# Nanobody mutations against a putative pyridoxamine 5'-phosphate oxidase domain

The target was a Desulfobacterales protein annotated as containing a putative pyridoxamine 5'-phosphate oxidase domain, and the sequence used may represent just one domain.

Target sequence: MAVIPDIALDILAEPKSVKMVGTVNNEGVPNVVIISTISVLTPEKIAFADICLGKTKANLKQNGKLTITVIGSEKKAYQIKCKFIHFDKKTPIFGLWHEPIYQKTMMRLKAVAIANVIEVTEAGLDL

Its site comprised a helix near the N-terminus (Asp6 to Ala13), a strand and adjoining loop (Ser39 to Pro43), and a largely helical stretch (Thr91 to Pro100).

Starting nanobody: DVQLVESGGGLVQPGGSLRLSCAASESKVRYYVMAWYRQGPGEQRELVAVILSDGTTLYADSVKGRFTISRDNAKNMVYLLMSNLRPEDTAVYYCNRGEDTPWGQGTQVTVSS

This is the structural model for those sequences.
């Protein structure tokens, strides 16, 4: 069990940071998408919105494997390896976020994906 | 495990203001999703406000424009500033981050003449 270090937490909190989620199906086919709704519940647990996840959701249901890559404004990047736990409707994010999301996108927030942090590694170009 | 202690409640007249405080035992609460809930007599606990890890704030319709959730990173505190209070805001107020955190004692807010 790993915790997200402070520098990665700061990058995750940057409004313009790029947040990508990589998943894989059981045949080994990878999928990578941008997910801007990644939020920190605890240093060991992250959440993101299920609005229109598509293949990401399908892959998570098959094997629960995901990696988050976050890239900040200083070209610092971190990889956050996670294990998907479940989709949740009990978090306070779900309770209050659905209306702003609907106003902006015309799509419903279906649930919030919850994942535990397994490993955190520095991943960017150190220029 | 994190421990959350609420304070700042009291008796106030309609239209008044109060600031509730939530003290956390962990120094990294500034990064967490944190929420305020309230529970009136004989009612279920309801979600009032949320502050996300990136600082985004969200509010229940019943308090929008009157309540402000915030946090102070240096003091490891989360706040709820309540303005233009109404008798309907009378409740015990709790801060929490979700199902894995025990509920505190809460702090009573009473709005009456």
């Amino acid at each position: 069990m790993a915790v997200i270090p402070d520098i990665a937490l700061d990058i995750l909190a940057e409004p313009k940071s790029v947040k990508m989620v990589g998943t894989v199906n059981n045949e080994g086919v990878p999928n990578v998408v941008i997910i801007s709704t990644i939020s920190v519940l605890t240093p060991e647990k992250i959440a993101f919105a299920d609005i229109c996840l598509g293949k990401t959701k399908a892959n998570l249901k098959q094997n629960g494997k995901l990696t988050i890559t976050v890239i900040g404004s200083e070209k610092k990047a971190y990889q956050i390896k996670c294990k998907f736990i479940h989709f949740d409707k009990k978090t306070p994010i779900f309770g209050l976020w659905h209306e702003p999301i609907y106003q902006k996108t015309m799509m419903r927030l279906k649930a919030v994906a919850i994942a535990n942090v397994i490993e955190v590694t520095e991943a960017g170009l150190d220029l | 495990d994190v421990q959350l202690v609420e304070s700042g409640g009291g008796l106030v007249q309609p239209g008044g203001s109060l600031r509730l405080s939530c003290a956390a035992s962990e120094s990294k609460v500034r990064y967490y999703v944190m929420a305020w809930y309230r529970q009136g007599p004989g009612e279920q606990r309801e979600l009032v406000a949320v502050i996300l890890s990136d600082g985004t704030t969200l509010y229940a319709d019943s308090v929008k424009g009157r309540f402000t959730i915030s946090r102070d990173n240096a003091k490891n505190m989360v706040y709820l500033l309540m303005s233009n209070l109404r008798p309907e805001d009378t409740a015990v107020y709790y801060c929490n981050r979700g199902e894995d955190t025990p509920w505190g004692q809460g702090t009573q807010v009473t709005v009456s003449s």

Residues are numbered sequentially along each chain, without an antibody numbering scheme. Every structure and binding outcome here was computed, and none was measured.

All mutations were in the nanobody. Each design was made from the running best, initially the starting nanobody, and its mutations were kept only if it took over that role.

## Design 1

Lys28 to Thr, Asp54 to Glu and Glu99 to Lys were together predicted to destabilize the complex greatly. Lys28 in CDR1 had formed a salt bridge with target Asp6, which threonine could not reproduce, and Asp54 in CDR2 had rested against target Ala13. Reversing the charge of Glu99 in CDR3 might have relieved repulsion from target Asp88, but no reliable binding geometry emerged to show it.

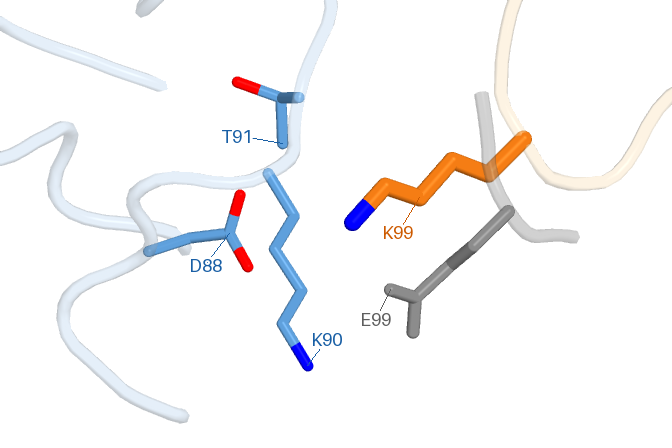
Glu99 to Lys, with the old side chain gray, the new one orange, and target Asp88, Lys90 and Thr91 blue. These views use one predicted model apiece and draw its polar contacts as dashes; the text goes by what most predictions agree on, which may be fewer bonds.

## Design 2

With Tyr32 to Asn, Leu52 to Gln and Leu58 to Ile, predicted affinity decreased sharply. Tyr32 in CDR1 had covered target Leu41, Thr42 and Pro43. In CDR2, Leu52 had met target Ile93 and Trp97, and Leu58 had met Leu96 and Trp97. Disturbing both patches at once may have been too costly, though the new contacts were unresolved.

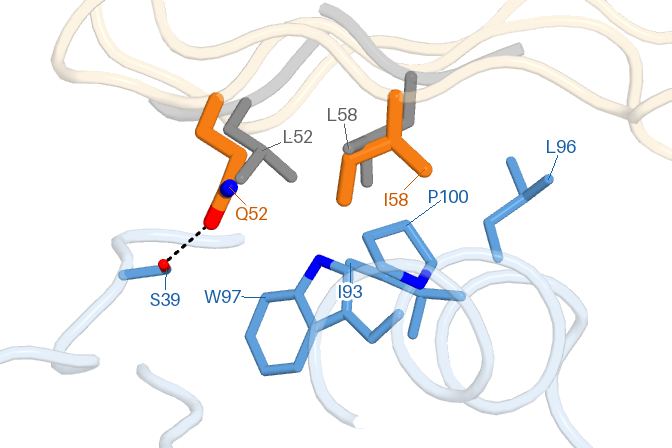
Leu58 to Ile and Leu52 to Gln near target Ile93, Leu96 and Trp97.

## Design 3

Val29 to Phe with Glu99 to Leu was computed to be strongly unfavorable. Val29 had made no consistent target contact, and leucine removed a negative charge near target Asp88. The old contacts did not explain the loss, and the variant could not be placed reliably.

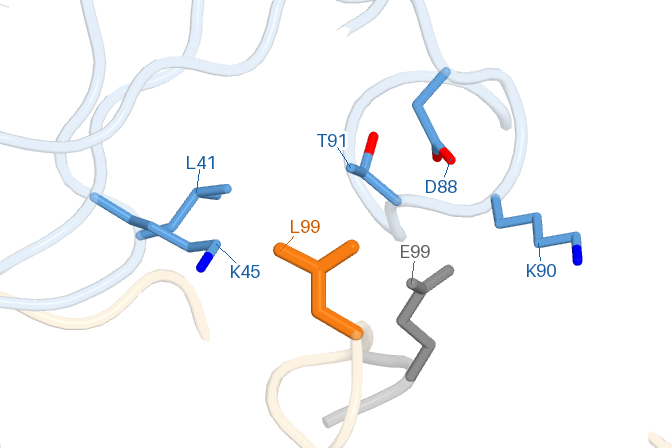
Glu99 to Leu near target Lys45, Asp88 and Thr91.

## Design 4

Combining Val33 to Ala, Leu52 to Phe and Ser53 to Ala gave a nanobody predicted to bind much worse. Val33 had touched target Leu41 and Ile93 and shared a backbone hydrogen bond with Val40, whose backbone also bonded to the nanobody's Ser53. The alanines removed nonpolar bulk and a hydroxyl, possibly loosening this grip, but the resulting orientation was uncertain.

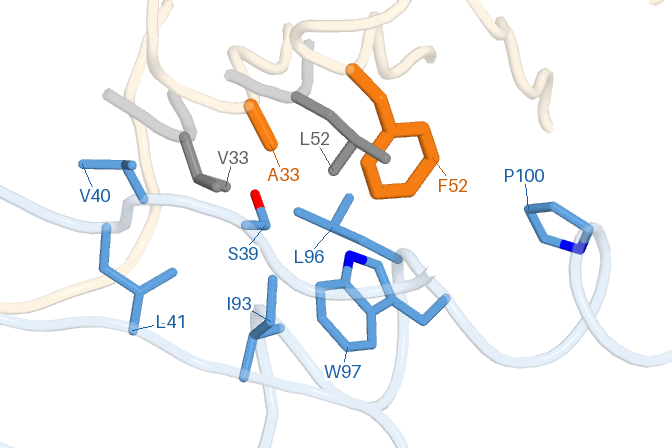
Leu52 to Phe and Val33 to Ala near target Val40, Leu41, Ile93 and Trp97.

## Design 5

Leu58 to Ile, Tyr59 to Val and Arg97 to Leu were predicted to destabilize the complex. Tyr59 had only grazed target Leu96, and Arg97 had brushed target Leu41 and Thr42. Leu58 had the firmer contacts, so isoleucine's branching near the backbone might have spoiled its fit, although no dependable model showed this.

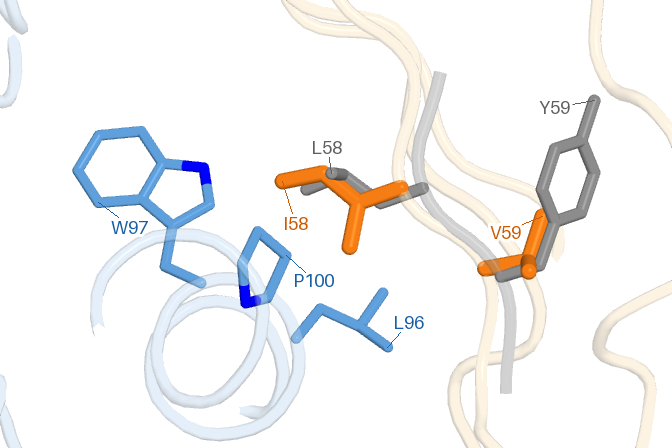
Leu58 to Ile and Tyr59 to Val near target Leu96, Trp97 and Pro100.

## Design 6

After Val33 to Ile and Leu52 to Phe, predicted affinity decreased. Both original residues had contacted target Ile93, so enlarging them together may have crowded that spot. Their new positions remained unclear.

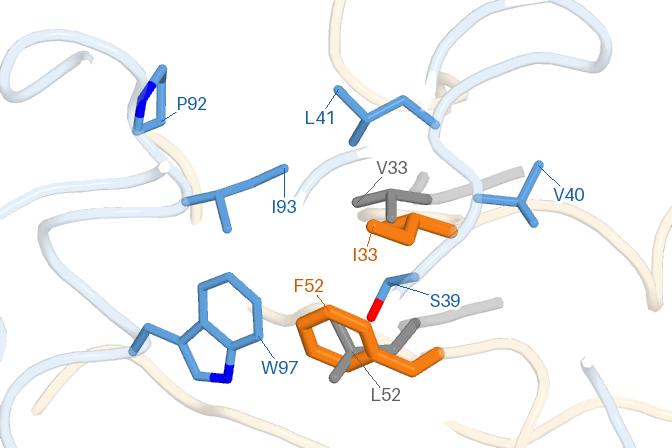
Val33 to Ile and Leu52 to Phe near target Val40, Ile93 and Trp97.

## Design 7

Asp54 to Arg plus Leu58 to Val was predicted to bind far worse, with no settled arrangement on the target. Arginine put a long, positive side chain where aspartate had met target Ala13, while valine offered less reach toward target Leu96 and Trp97. Either could have contributed.

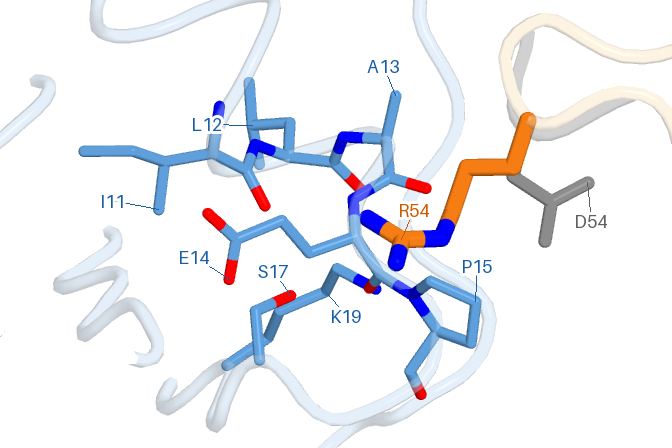
Asp54 to Arg, overlaid on the earlier design's pose, near target Ala13, Glu14 and Lys19.

## Design 8

The pairing of Leu52 to Ile and Asp54 to Gln was computed to be highly unfavorable. It reshaped the side chain facing target Ile93 and Trp97 and neutralized the one beside Ala13. Without a trustworthy structure, the contacts could not explain why such modest changes cost so much.

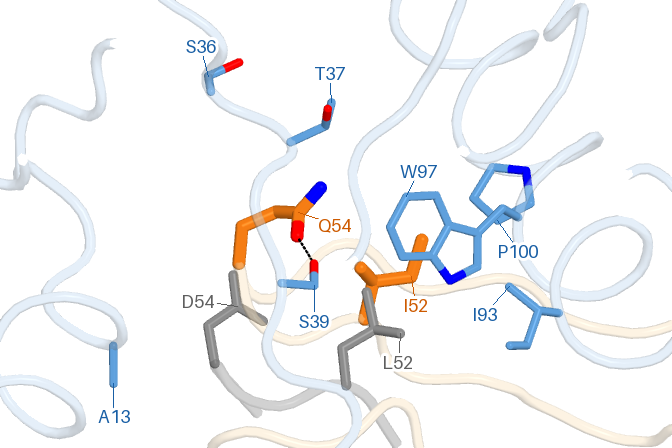
Leu52 to Ile and Asp54 to Gln near target Ala13, Ile93 and Trp97.

## Design 9

Leu52 to Phe, Thr57 to Leu and Gly98 to Leu were predicted to stabilize the complex, and this design became the running best. Phe52 kept the contacts with target Ile93 and Trp97 and added Ser39. In CDR3, Leu98 reached target Leu41 and Ile93, where glycine had made no steady contact. Position 57 lacked a lasting contact both before and after.

Elsewhere, Tyr31 gained target Asp6, Tyr32 gained Val40 and Glu99 gained Thr91. Val33 left target Ile93, Val50 left Pro92, and Ser53 lost its hydrogen bond to Val40. Since Phe52 had also appeared in designs 4 and 6, the added hydrophobic burial by Leu98 was a plausible source of the gain, but it was never isolated.

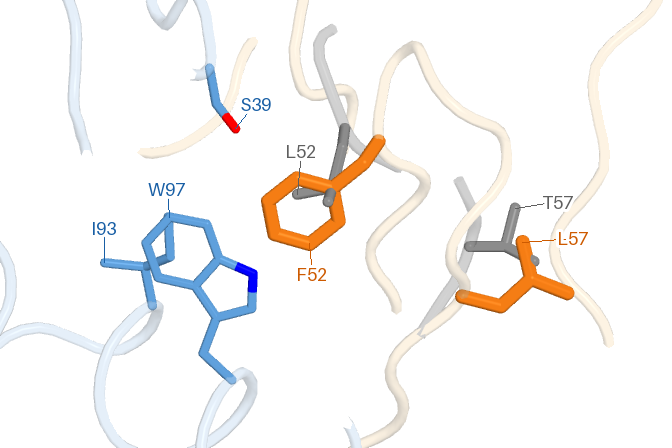
Leu52 to Phe and Thr57 to Leu, shown with target Ser39, Ile93 and Trp97.

## Design 10

Tyr31 to Met and Asp100 to Asn caused a large decrease in predicted affinity, leaving the binding mode undefined. Tyr31 in CDR1 had lain against target Asp6, Leu9 and Asp10 and hydrogen-bonded to Asp10. Methionine lacked both its ring and its hydroxyl, while asparagine removed a charge beside target Thr42.

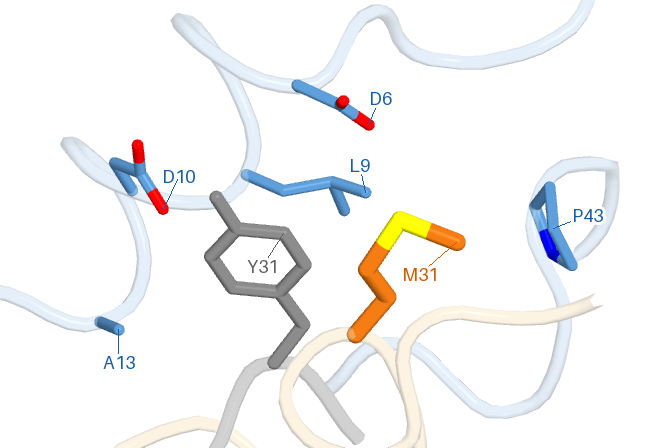
Tyr31 to Met near target Asp6, Leu9 and Asp10.

## Design 11

A design carrying Tyr31 to Lys and Arg97 to Val was predicted to bind much worse. Lysine might have suited the target's aspartates, but probably could not cover Leu9 as a ring did. Valine also shortened a side chain that had touched target Thr42. No replacement contacts could be established.

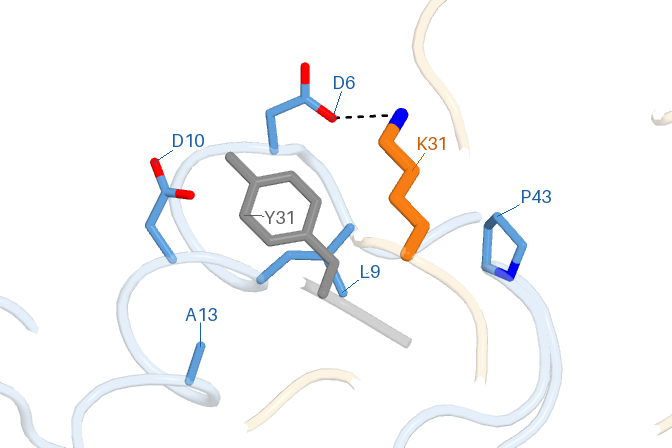
Tyr31 to Lys near target Asp6, Leu9 and Asp10.

## Design 12

Val33 to Glu together with Leu98 to Pro was computed to be unfavorable. Glu33 hydrogen-bonded to target Ser39, but gave up valine's backbone bond with Val40 and its contact with Leu41. Pro98 kept target Ile93 and exchanged Leu41 for Leu96. Tyr31 also lost target Asp6, Tyr32 lost Pro43 and Phe52 lost Ile93. The new polar contact apparently could not repay these losses.

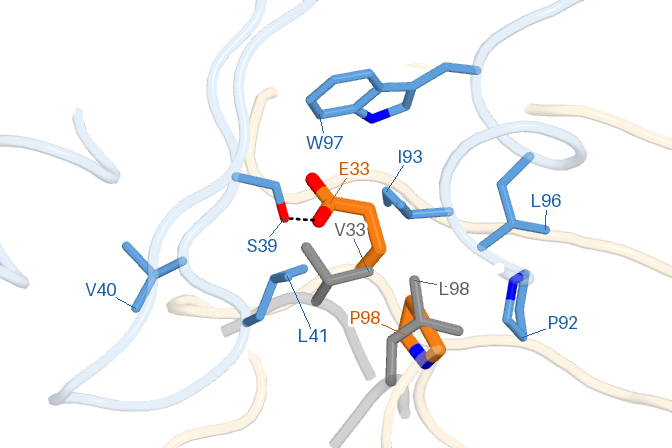
Leu98 to Pro and Val33 to Glu near target Ser39, Leu41, Ile93 and Leu96.

## Design 13

Arg30 to His and Arg97 to Tyr were predicted to destabilize the complex severely. Arg30 in CDR1 had formed a salt bridge with target Asp10, which the shorter, mostly neutral histidine was unlikely to maintain. Whether tyrosine fitted beside target Thr42 was unknown, since the placement was unreliable.

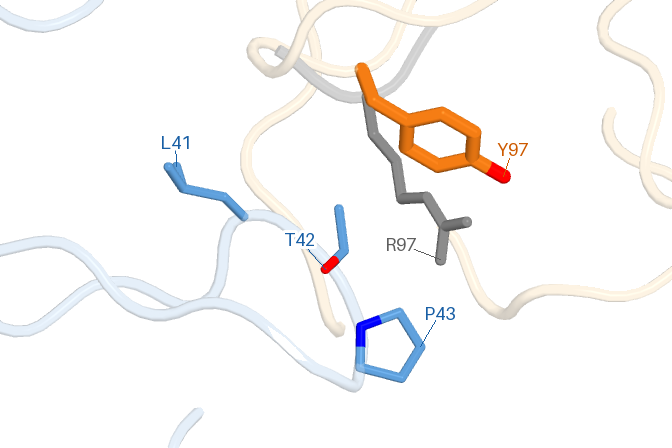
Arg97 to Tyr near target Leu41, Thr42 and Pro43.

## Design 14

Predicted affinity decreased steeply with Tyr32 to Asn, Leu58 to Phe and Leu98 to Arg. Tyr32 had spanned target Leu9, Val40, Thr42 and Pro43, and Leu58 had touched Leu96, Trp97 and Pro100. No clear structure resulted, but shrinking the former, enlarging the latter and bringing a charge toward target Leu41 and Ile93 could each have disrupted nonpolar packing.

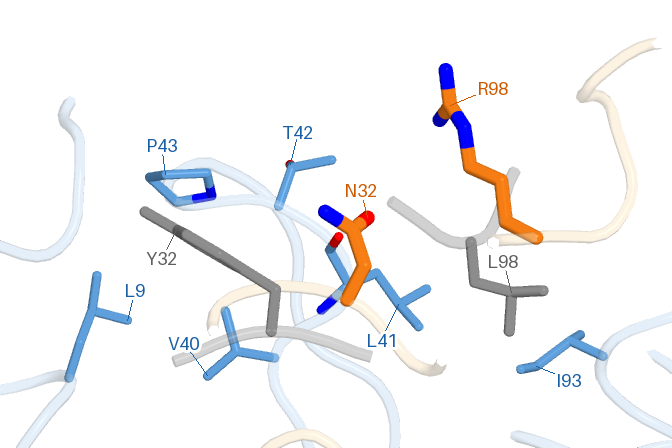
Tyr32 to Asn and Leu98 to Arg near target Val40, Leu41, Pro43 and Ile93.

## Design 15

Val29 to Leu, Tyr31 to Ser and Glu99 to Leu were computed to be very unfavorable, and the orientation was uncertain. Serine kept a hydroxyl but probably lacked the reach to bond with target Asp10 or cover Leu9. Glu99 had by then been touching target Thr91 and Pro92, while Val29 still had no regular partner.

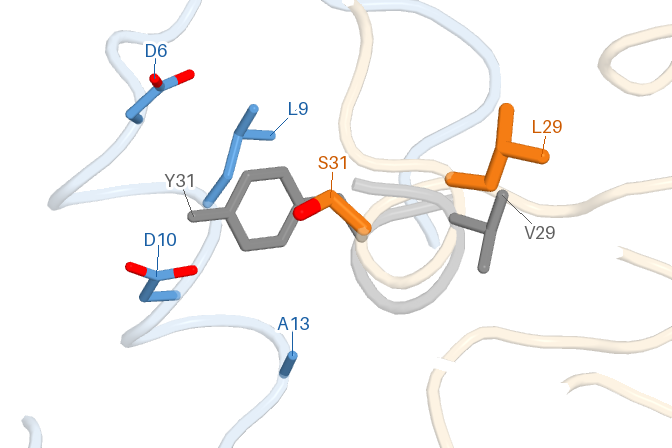
Tyr31 to Ser and Val29 to Leu, shown with target Asp6, Leu9 and Asp10.

## Design 16

With Tyr32 to Pro, Leu58 to Met and Tyr59 to Leu, the nanobody was predicted to bind far worse. Proline removed the ring lying over target Val40 and Pro43 and may have distorted CDR1. The other mutations altered residues near target Leu96, with effects that the uncertain model could not reveal.

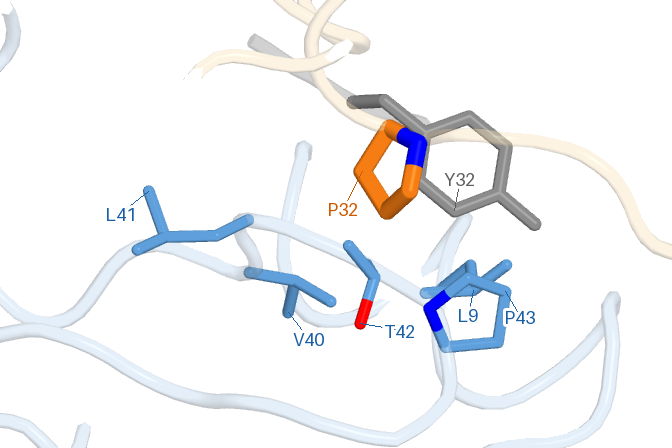
Tyr32 to Pro near target Leu9, Val40, Thr42 and Pro43.

## Design 17

Tyr31 to Asn with Tyr32 to Asp was predicted to destabilize the complex greatly, and no convincing pose was found. The tyrosines had jointly covered the target's N-terminal helix and neighboring strand. Small polar replacements probably left that surface poorly covered.

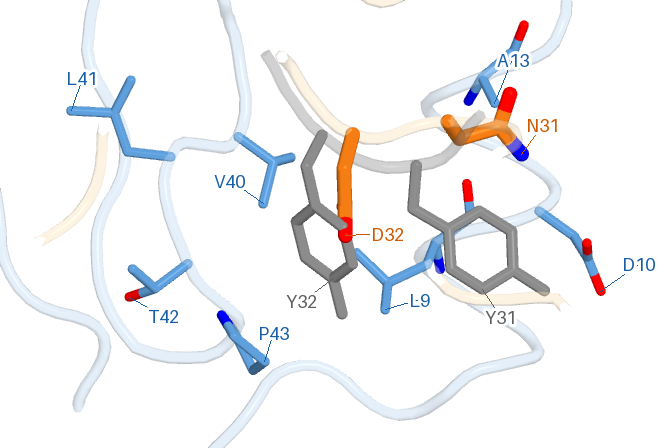
Tyr31 to Asn and Tyr32 to Asp, overlaid on the earlier design's pose, near target Leu9, Asp10, Val40 and Pro43.

## Design 18

For Arg30 to Gln, Tyr31 to Phe and Glu99 to Ala, predicted affinity decreased sharply. Phenylalanine preserved the ring, but the first two mutations removed the charge and hydroxyl that had engaged target Asp10. That was a likely cause, although the geometry was unresolved and alanine also trimmed the residue beside target Thr91 and Pro92.

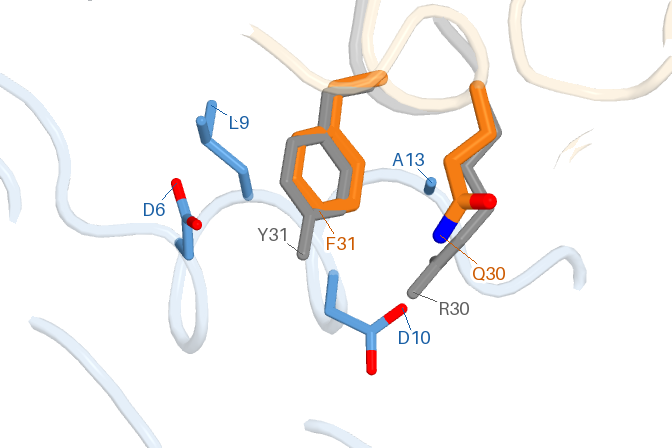
Tyr31 to Phe and Arg30 to Gln near target Leu9 and Asp10.

## Design 19

Phe52 to Asp and Tyr59 to Phe were predicted to stabilize the complex greatly, making this the running best. Phe52 had rested against target Ser39, Ile93 and Trp97, whereas Asp52 hydrogen-bonded to Ser39 and Trp97 and touched Leu96. A carboxylate can accept bonds from a serine hydroxyl and a tryptophan ring NH, so it plausibly satisfied polar groups within this otherwise greasy patch.

Phe59 made no steady contact where tyrosine had skimmed target Leu96, though its contribution could not be separated. Val33 regained target Ile93, Thr56 reached Leu96 and Leu58 added Gly95. Meanwhile, Tyr31 lost target Asp6, framework Leu47 lost Leu96 and Leu58 lost Pro100.

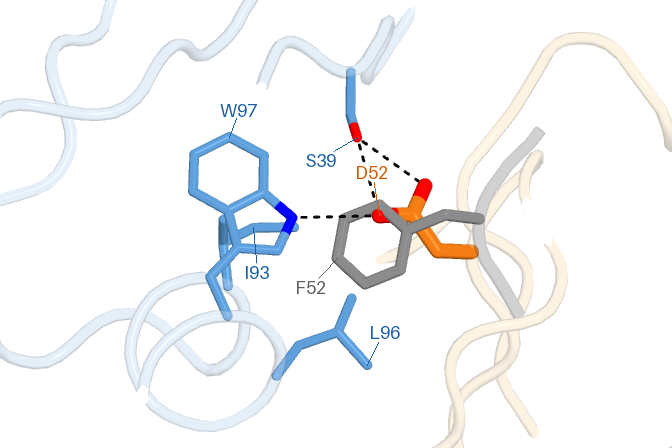
Phe52 to Asp near target Ser39, Ile93, Leu96 and Trp97.

## What the predictions favored

Design 19 was the overall best, with a confidently modelled interface, and was predicted to bind far better than the start. It carried Leu52 to Asp, Thr57 to Leu, Tyr59 to Phe and Gly98 to Leu.

Final nanobody: DVQLVESGGGLVQPGGSLRLSCAASESKVRYYVMAWYRQGPGEQRELVAVIDSDGTLLFADSVKGRFTISRDNAKNMVYLLMSNLRPEDTAVYYCNRLEDTPWGQGTQVTVSS

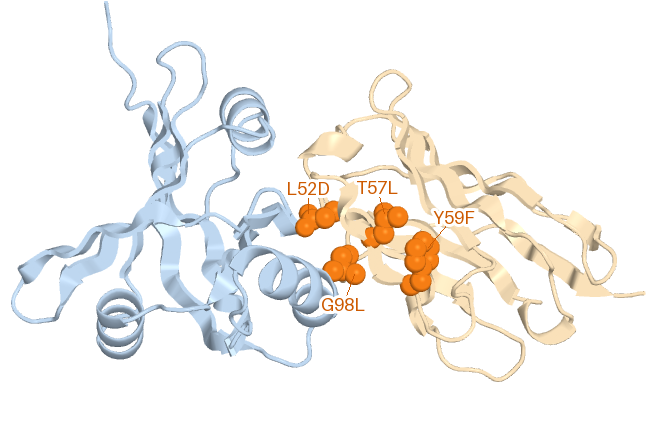
The final complex, with the target pale blue, the nanobody pale orange and side chains differing from the start as orange spheres.

Because mutations always came in groups, preferences at single positions remained inferences. The predictions favored a positive Arg30 and a hydrogen-bonding aromatic Tyr31 against target Asp10, with the ring also covering Leu9. They favored another aromatic, Tyr32, over target Val40, Thr42 and Pro43.

The target's Pro92, Ile93 and Leu96 suited aliphatic side chains, supplied by nanobody Val33, Leu47, Val50, Leu58 and Leu98. Among these, a short hydrogen-bond acceptor, Asp52, suited target Ser39 and Trp97. At the CDR3 edge, Glu99 hydrogen-bonded to target Thr91, while Arg97 and Asp100 touched Thr42.

The combinations to avoid, by these predictions, were those that replaced Tyr31 or Tyr32, removed the charge of Arg30, reshaped Leu58, or put charges at positions 33 or 98 beside the target's nonpolar surface.